# Interface mutations in a minibinder for a plant B-like cyclin

The target is a B-like cyclin from land plants (Embryophyta), a member of a protein family that regulates the cell cycle. The site is mostly helical, with adjoining loops, and mixes hydrophobic patches with amide and charged side chains. The binder is a helical protein of 72 residues.

Target sequence: MAGLLLGDASHHGTQQGGSQRYSQEKPEDGSRWYFSRKEIEENSPSKNDGIDLKKETYLRKSYCTFLQDLGMRLKVPQVTIATAIIFCHRFFLRQSHGKNDRRTIATVCMFLAGKVEETPRPLKDVILVSYEIIHKKDPAAVQRIKQKEVYEQQKELILLGERVVLATLGFDLNVHHPYKPLVEAIKKFKVAQNALAQVAWNFVNDGLRTSLCLQFKPHHIAAGAIFLAAKFLKVKLPSDGEKVWWQEFDVTPRQLEGWCPFFPVIMI

Starting binder sequence: MTEEQAERVIFALFRRYLQGEYSLEIAEWKYREFWELLAPDLSEEDRRLKERVYERFLRDPERFMRDFLRNL

Computed backbone of the complex, before any changes:
Amino acid sequence: MAGLLLGDASHHGTQQGGSQRYSQEKPEDGSRWYFSRKEIEENSPSKNDGIDLKKETYLRKSYCTFLQDLGMRLKVPQVTIATAIIFCHRFFLRQSHGKNDRRTIATVCMFLAGKVEETPRPLKDVILVSYEIIHKKDPAAVQRIKQKEVYEQQKELILLGERVVLATLGFDLNVHHPYKPLVEAIKKFKVAQNALAQVAWNFVNDGLRTSLCLQFKPHHIAAGAIFLAAKFLKVKLPSDGEKVWWQEFDVTPRQLEGWCPFFPVIMI
Amino acid sequence: MTEEQAERVIFALFRRYLQGEYSLEIAEWKYREFWELLAPDLSEEDRRLKERVYERFLRDPERFMRDFLRNL
């Protein structure tokens, strides 16, 4: 499976120059992982196990917070954390929270994302750090994982989980993110570049806590984040003439305004 | 960058912490990540402005939030 080794293929993602290249990537994932909000909510496998939309929304935020904490402690880049989050979102698009523990799956997704993004961490470190986060209120449990039998049981669970995640994702591990097109576009602006970048970057990260990445392609998320950041900062972006900022993202101002309700992270 | 813009940046970066969704450690890590990776060439004036607003936030985060929301 060529997809299992996408870690090597993701090398080129760090040196791409133009934002238009991201919008023209040839993905087998053109429609494979992108659905309307209604489709995601109506077809959720978790509903069959009694998990309603409110609970599923909480669980999604929960594994995103867990992954942010885990990735920070493992000292991996935000891109690796974001990849792990997308793997989780895609996994739970197809698998129920009633049958799959979110923190076990998230731990597996972090281990995979590290390999895919060429920032691998030893499996032992991933397991031990994740266990510390899960059991932070139970120091005795944290000491018990250091015992060979307890550790080997947890390792076996994670390795089994890896096989399940790979199968569920169909070995489709090549993930693109809004970060690069976002930064490249903002560098072209003459106004408030650093403030725009900081807020838009934060809006991308807040959006990862929702199903946005199952609804919109990375360059659309980047455009939406820039649009909302400019509104939030009261900054006017180039909106007339020959070189309007949204052209590079293949969107219109009407599309951007229509997407505001789908960016719930900006609700103050 | 204006002082209002700096305040809005701090609010955006730390609102999830103030809402209880992130620990302060996570929020500060996200703040530092941007400095190290995305905006290393911030002007000296803008750097000092951000530091002043950040220090004001750290001194009393709840008051910062109330003052920001009152002026929003």

All structures and binding effects described here are computed, and none is measured. Each mutant is made from the running best and compared with it, and its mutations are carried forward only where stated.

## The N194 helix and the F232 patch

Binder A39, in helix 2, only grazes target N194. Here A39L is examined, and predicted binding is essentially unaffected by it. Leucine stays just as marginal to N194, which suggests that extra hydrophobic bulk finds little to cover at this edge.

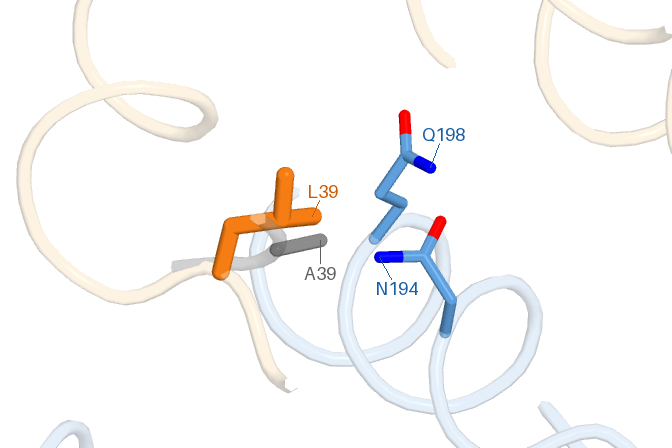
Binder mutation A39L beside target N194 and Q198, with the old side chain in gray, the new one in orange and target residues in blue. Dashes in these pictures mark polar contacts in a single prediction; the text follows the consensus of the predictions, so the two can differ.

The next mutant combines R8D, Y22F and E33N. Binder R8 lies against target F232 and L233 and hydrogen-bonds to the F232 backbone. Binder Y22 contacts target T65 and hydrogen-bonds to R209, while binder E33 bonds to the target's Q78 backbone. What the set does to predicted binding is leave it about as is. D8 and F22 keep the packing but lose the hydrogen bonds, and N33 has no lasting contact. These bonds appear dispensable, although removing a positive charge near target K234 could offset their loss.

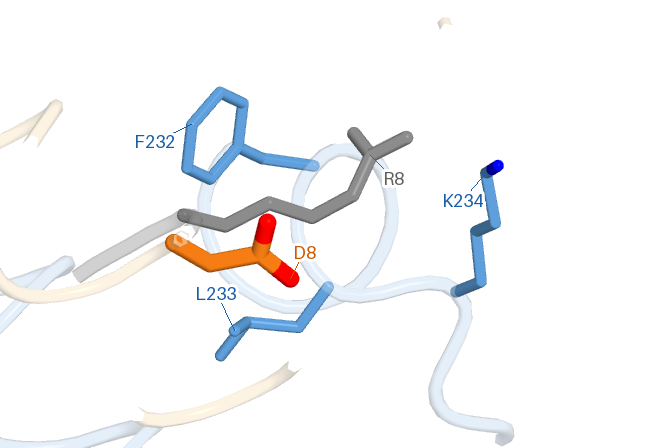
Binder mutation R8D with target F232, L233 and K234.

Binder V9 rests on target A195 and Q198, binder R16 forms a salt bridge with target D206, and binder K30 skims target Q68, N202 and N205. Consider V9K, R16K and K30N, which together greatly worsen predicted binding. The binder cannot be placed reliably, so no new contacts can be assigned. Forcing a long, charged lysine into the valine's space is a plausible cause, but the mutations are not separated.

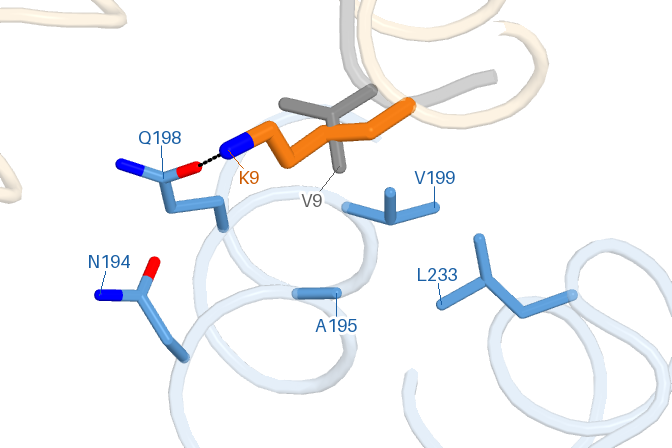
Binder mutation V9K with target A195, Q198, V199 and their neighbors.

## Around Q198 and N202

Binder K50, in helix 3, hydrogen-bonds to target Q198. If K50E is introduced, the predicted verdict for binding is improvement, and this mutant becomes the running best. Glutamate also bonds to Q198, while binder M1 gains contact with target A195 and binder Y22 with target Q68. A glutamine amide can both donate and accept hydrogen bonds, so an acceptor may be the better partner here, though the contacts do not settle why.

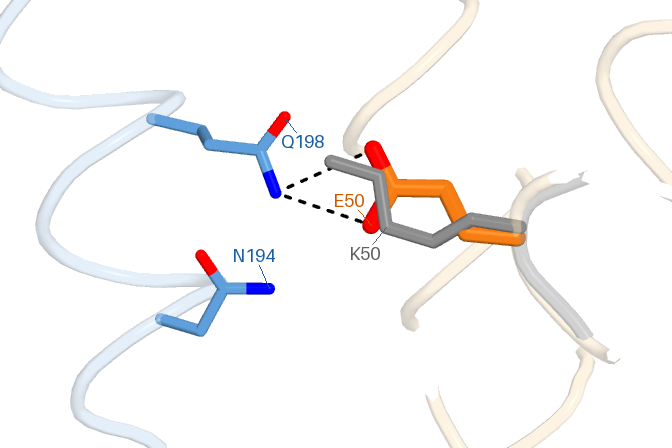
Binder mutation K50E with target N194 and Q198.

In helix 1, V9 meets target A195 and Q198, A12 sits on target V199 and F232, and R15 contacts target I266 and bonds to the V265 backbone. Here V9F, A12Q and R15I are examined together, and modelled binding is greatly diminished. F9 contacts Q198 and V199, Q12 hydrogen-bonds to target N202 and the V199 backbone, and I15 disengages. Binder L13 loses its contact with N202, and binder E4 its salt bridge to target K234. The larger residues at 9 and 12 may displace the helix despite the new bonding, but R15I could also contribute.

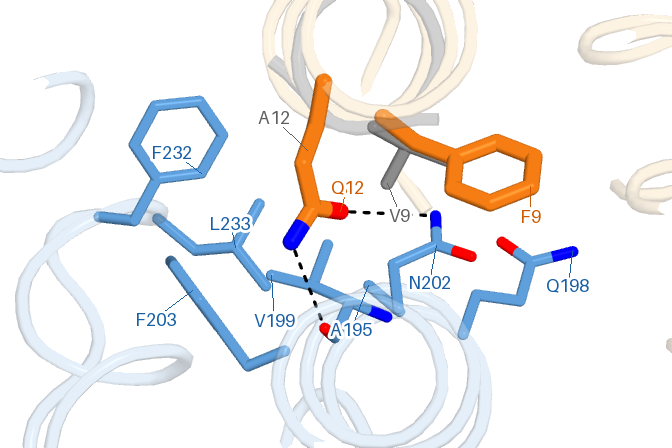
Binder mutations A12Q and V9F with target residues including A195, Q198, V199, N202 and F232.

Binder F34, in helix 2, lies against target A197, Q198 and W201. What F34Y does to computed binding is leave it much the same. Tyrosine preserves those contacts and adds a hydrogen bond to the target's N194 backbone. The shared aromatic ring seems to matter more than the hydroxyl, whose bond may merely replace one to water.

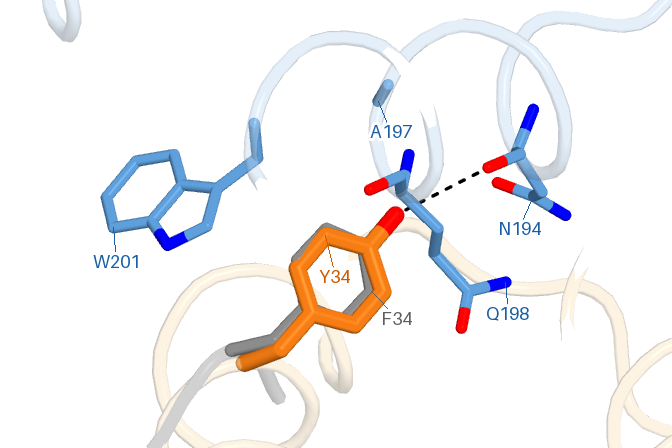
Binder mutation F34Y with target N194, A197, Q198 and W201.

The binder's loop residue Y22 touches target T65 and Q68 and bonds to R209. Binder E50 bonds to target Q198, and binder F68, in helix 4, just reaches target F232. Consider Y22G, E50L and F68R, which jointly make predicted binding far worse. No dependable arrangement of the complex emerges. Removing two aromatic side chains and a polar partner for Q198 could harm the interface, the binder's fold or both.

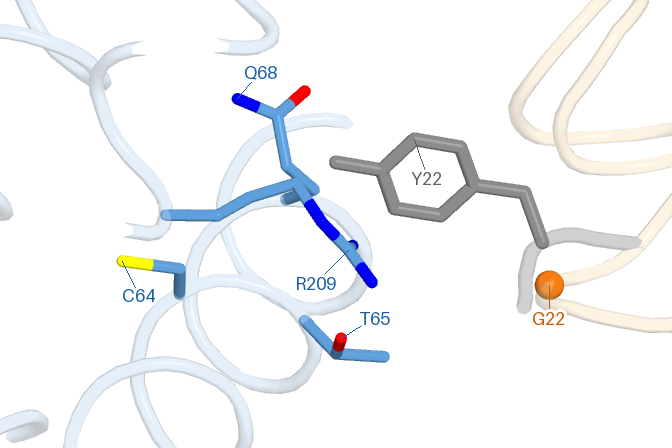
Binder mutation Y22G with target C64, T65, Q68 and R209.

Binder V9 sits against target A195 and Q198. If V9L is introduced alone, the expected verdict for binding is impairment. Leucine trades A195 for V199, as phenylalanine does, and binder M1 loses contact with target N194. Because leucine is also hydrophobic, the likely constraint is shape. A preference for compact valine also fits the mutants containing V9K and V9F.

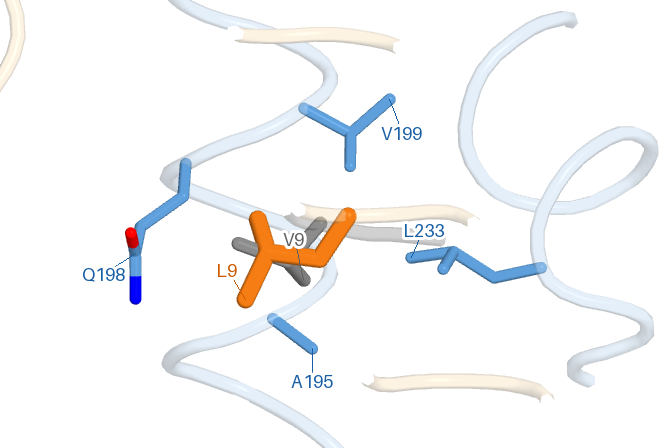
Binder mutation V9L with target A195, Q198, V199 and L233.

One helical turn along, binder L13 contacts target N202. Here L13Y is examined. Predicted binding is enhanced by it, and it joins K50E in the running best. Tyrosine keeps the N202 contact, extends onto Q198 and hydrogen-bonds to that residue's backbone, although binder A12 loses its backbone bond to N202 and its contact with F232. A ring tipped with a hydroxyl probably suits this amide-rich surface by offering both packing and a polar partner.

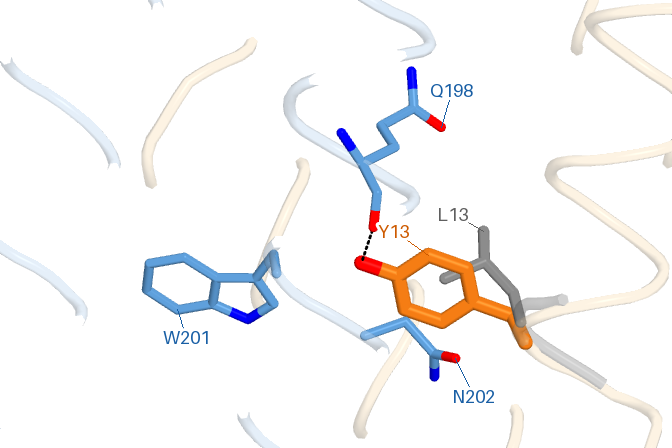
Binder mutation L13Y with target Q198, W201 and N202.

## The rim of the site and the target's C-terminal loop

Binder Q5 contacts target L233, binder E25 lies on target M72, and binder E33 both touches target Q78 and bonds to its backbone. What Q5R, E25K and E33D together do to predicted binding is weaken it sharply. R5 and K25 make only glancing contacts, D33 touches Q78 without the hydrogen bond, and the bridge from binder E4 to target K234 disappears. Since the mutant containing E33N tolerates losing the Q78 bond, lost packing or added positive charge at 5 and 25 is the likelier cause.

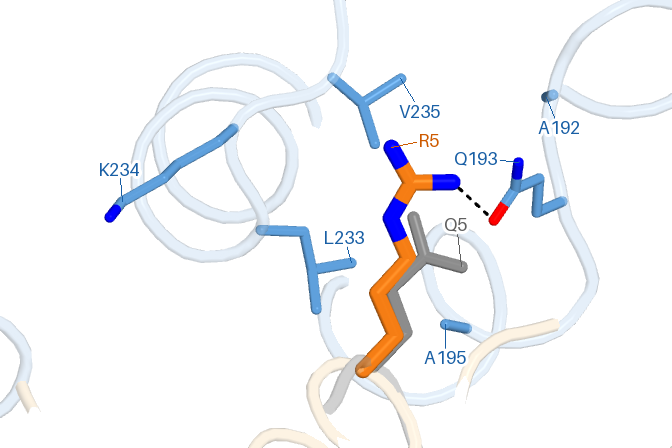
Binder mutation Q5R with target residues including A195, L233, K234 and V235.

Binder Q19, in helix 1, brushes target I268. Consider Q19R, which tends to leave modelled binding alone. Arginine lies along I268 and hydrogen-bonds to its backbone. Contacts between a flexible side chain and the end of the target chain may be too mobile to add much.

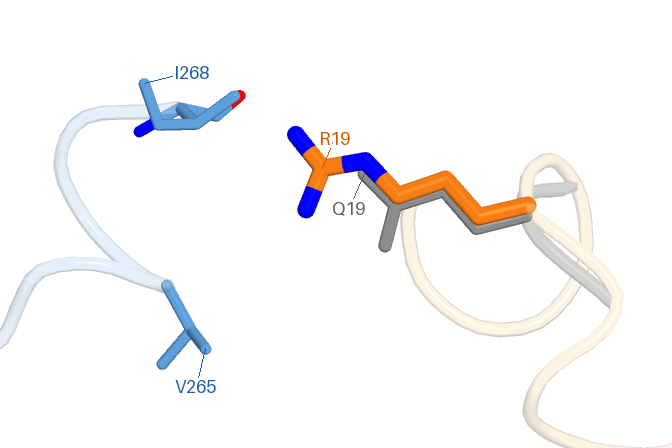
Binder mutation Q19R with target V265 and I268.

Binder L42, in a loop, rests on target N194. If L42F is introduced, the computed verdict for binding is no appreciable change. Phenylalanine meets the same asparagine, while binder R15 gains contact with target M267 and binder L38 with target Q198. A small polar partner presumably offers the ring little more than it offers leucine.

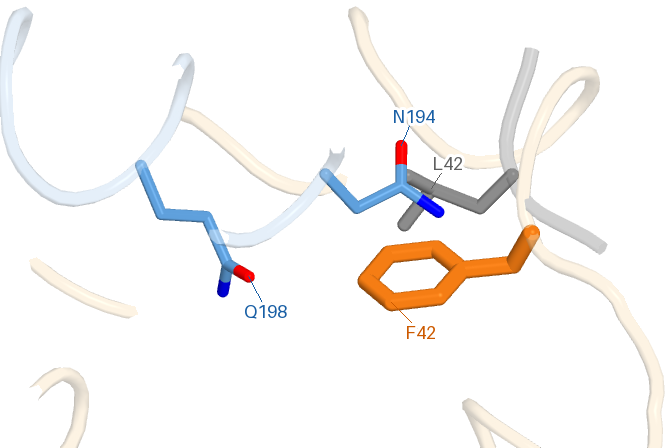
Binder mutation L42F with target N194 and Q198.

Binder E4 pairs with target K234, binder R8 covers target F232 and L233 and bonds to the F232 backbone, and binder F68 grazes F232. Here E4V, R8H and F68K are examined together, and predicted binding is diminished. H8 retains only the packing, and neither V4 nor K68 holds a contact. Other mutants lose the salt bridge or the hydrogen bond without evident cost, so suspicion falls on F68K. Phenylalanine there may support the binder's fold, which would also fit the mutant containing F68R, but neither substitution is tested alone.

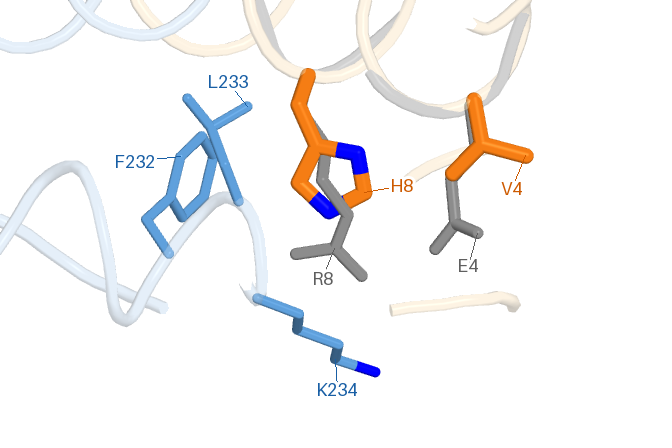
Binder mutations R8H and E4V with target F232, L233 and K234.

Besides contacting target F232 and L233, binder R8 places its positive charge near that of target K234. What R8K does to expected binding is leave it roughly as is. Lysine reproduces the packing, the backbone hydrogen bond and the proximity of like charges. Binder E4 loses its salt bridge to K234, suggesting that neither this pair nor the arginine headgroup is essential.

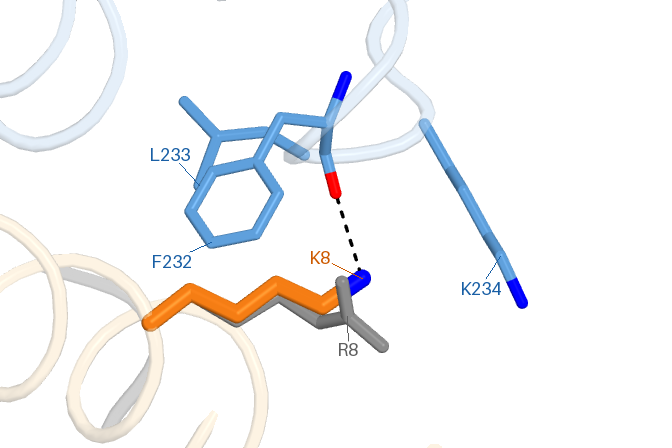
Binder mutation R8K with target F232, L233 and K234.

In the running best, R15 forms a salt bridge with target D206, Q19 lightly touches target I268, and L42 contacts target N194. Consider R15Y, Q19R and L42M, which together improve predicted binding and are all carried forward. Y15 lies against target I266, R19 has no persistent partner, and M42 keeps the N194 contact. Binder A12 regains its contacts with target N202 and F232, and binder R8 now rests against target K234. An aromatic ring on isoleucine is a plausible source of the gain, since Q19R alone changes little, but the effect of Y15 cannot be separated from those of its companions.

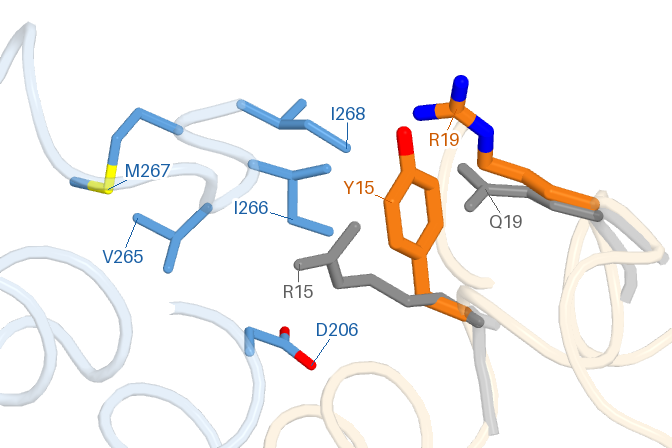
Binder mutations R15Y and Q19R with target D206 and V265 to I268.

## The interface as a whole

The overall best design carries L13Y, R15Y, Q19R, L42M and K50E. It is predicted to bind far better than the starting design, and its interface is modelled with confidence.

Final binder sequence: MTEEQAERVIFAYFYRYLRGEYSLEIAEWKYREFWELLAPDMSEEDRRLEERVYERFLRDPERFMRDFLRNL

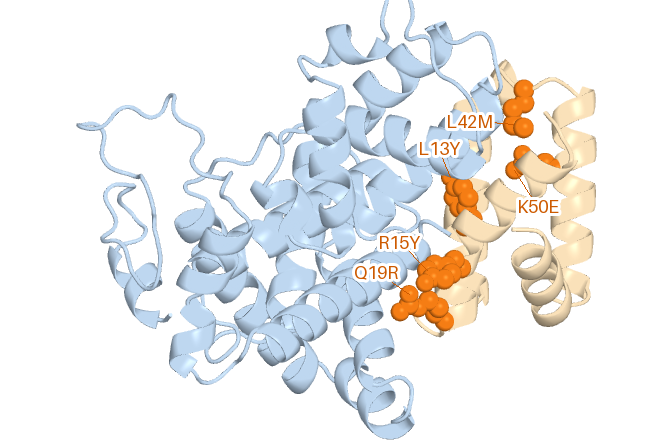
The whole final complex, with the target in pale blue, the binder in pale orange and side chains that differ from the start as orange spheres.

The predictions favor a binder whose helix 1 lies close against target A195, Q198, V199, N202 and F232. They prefer compact valine at binder position 9 and tyrosine at 13, and probably a small residue at 12. Glutamate is favored over lysine at 50, facing target Q198. Tyrosine at 15, against target I266, is favored in combination with R19 and M42.

Phenylalanine or tyrosine serves at binder position 34, beside target W201, and apparently also at 22, beside target T65. Binder I26 and W29 cover target M72, and binder R16 and E21 pair with target D206 and R209, respectively, though none of these four is probed individually. Positions 8, 19, 39 and 42 tolerate some variation, and an extra hydrogen bond does not by itself ensure better predicted binding.

The predictions argue most directly against a larger residue at 9. On the weaker evidence of combined mutations, they also disfavor bulk at 12, glycine at 22, positive charge at 5 and 25, and a basic residue in place of F68.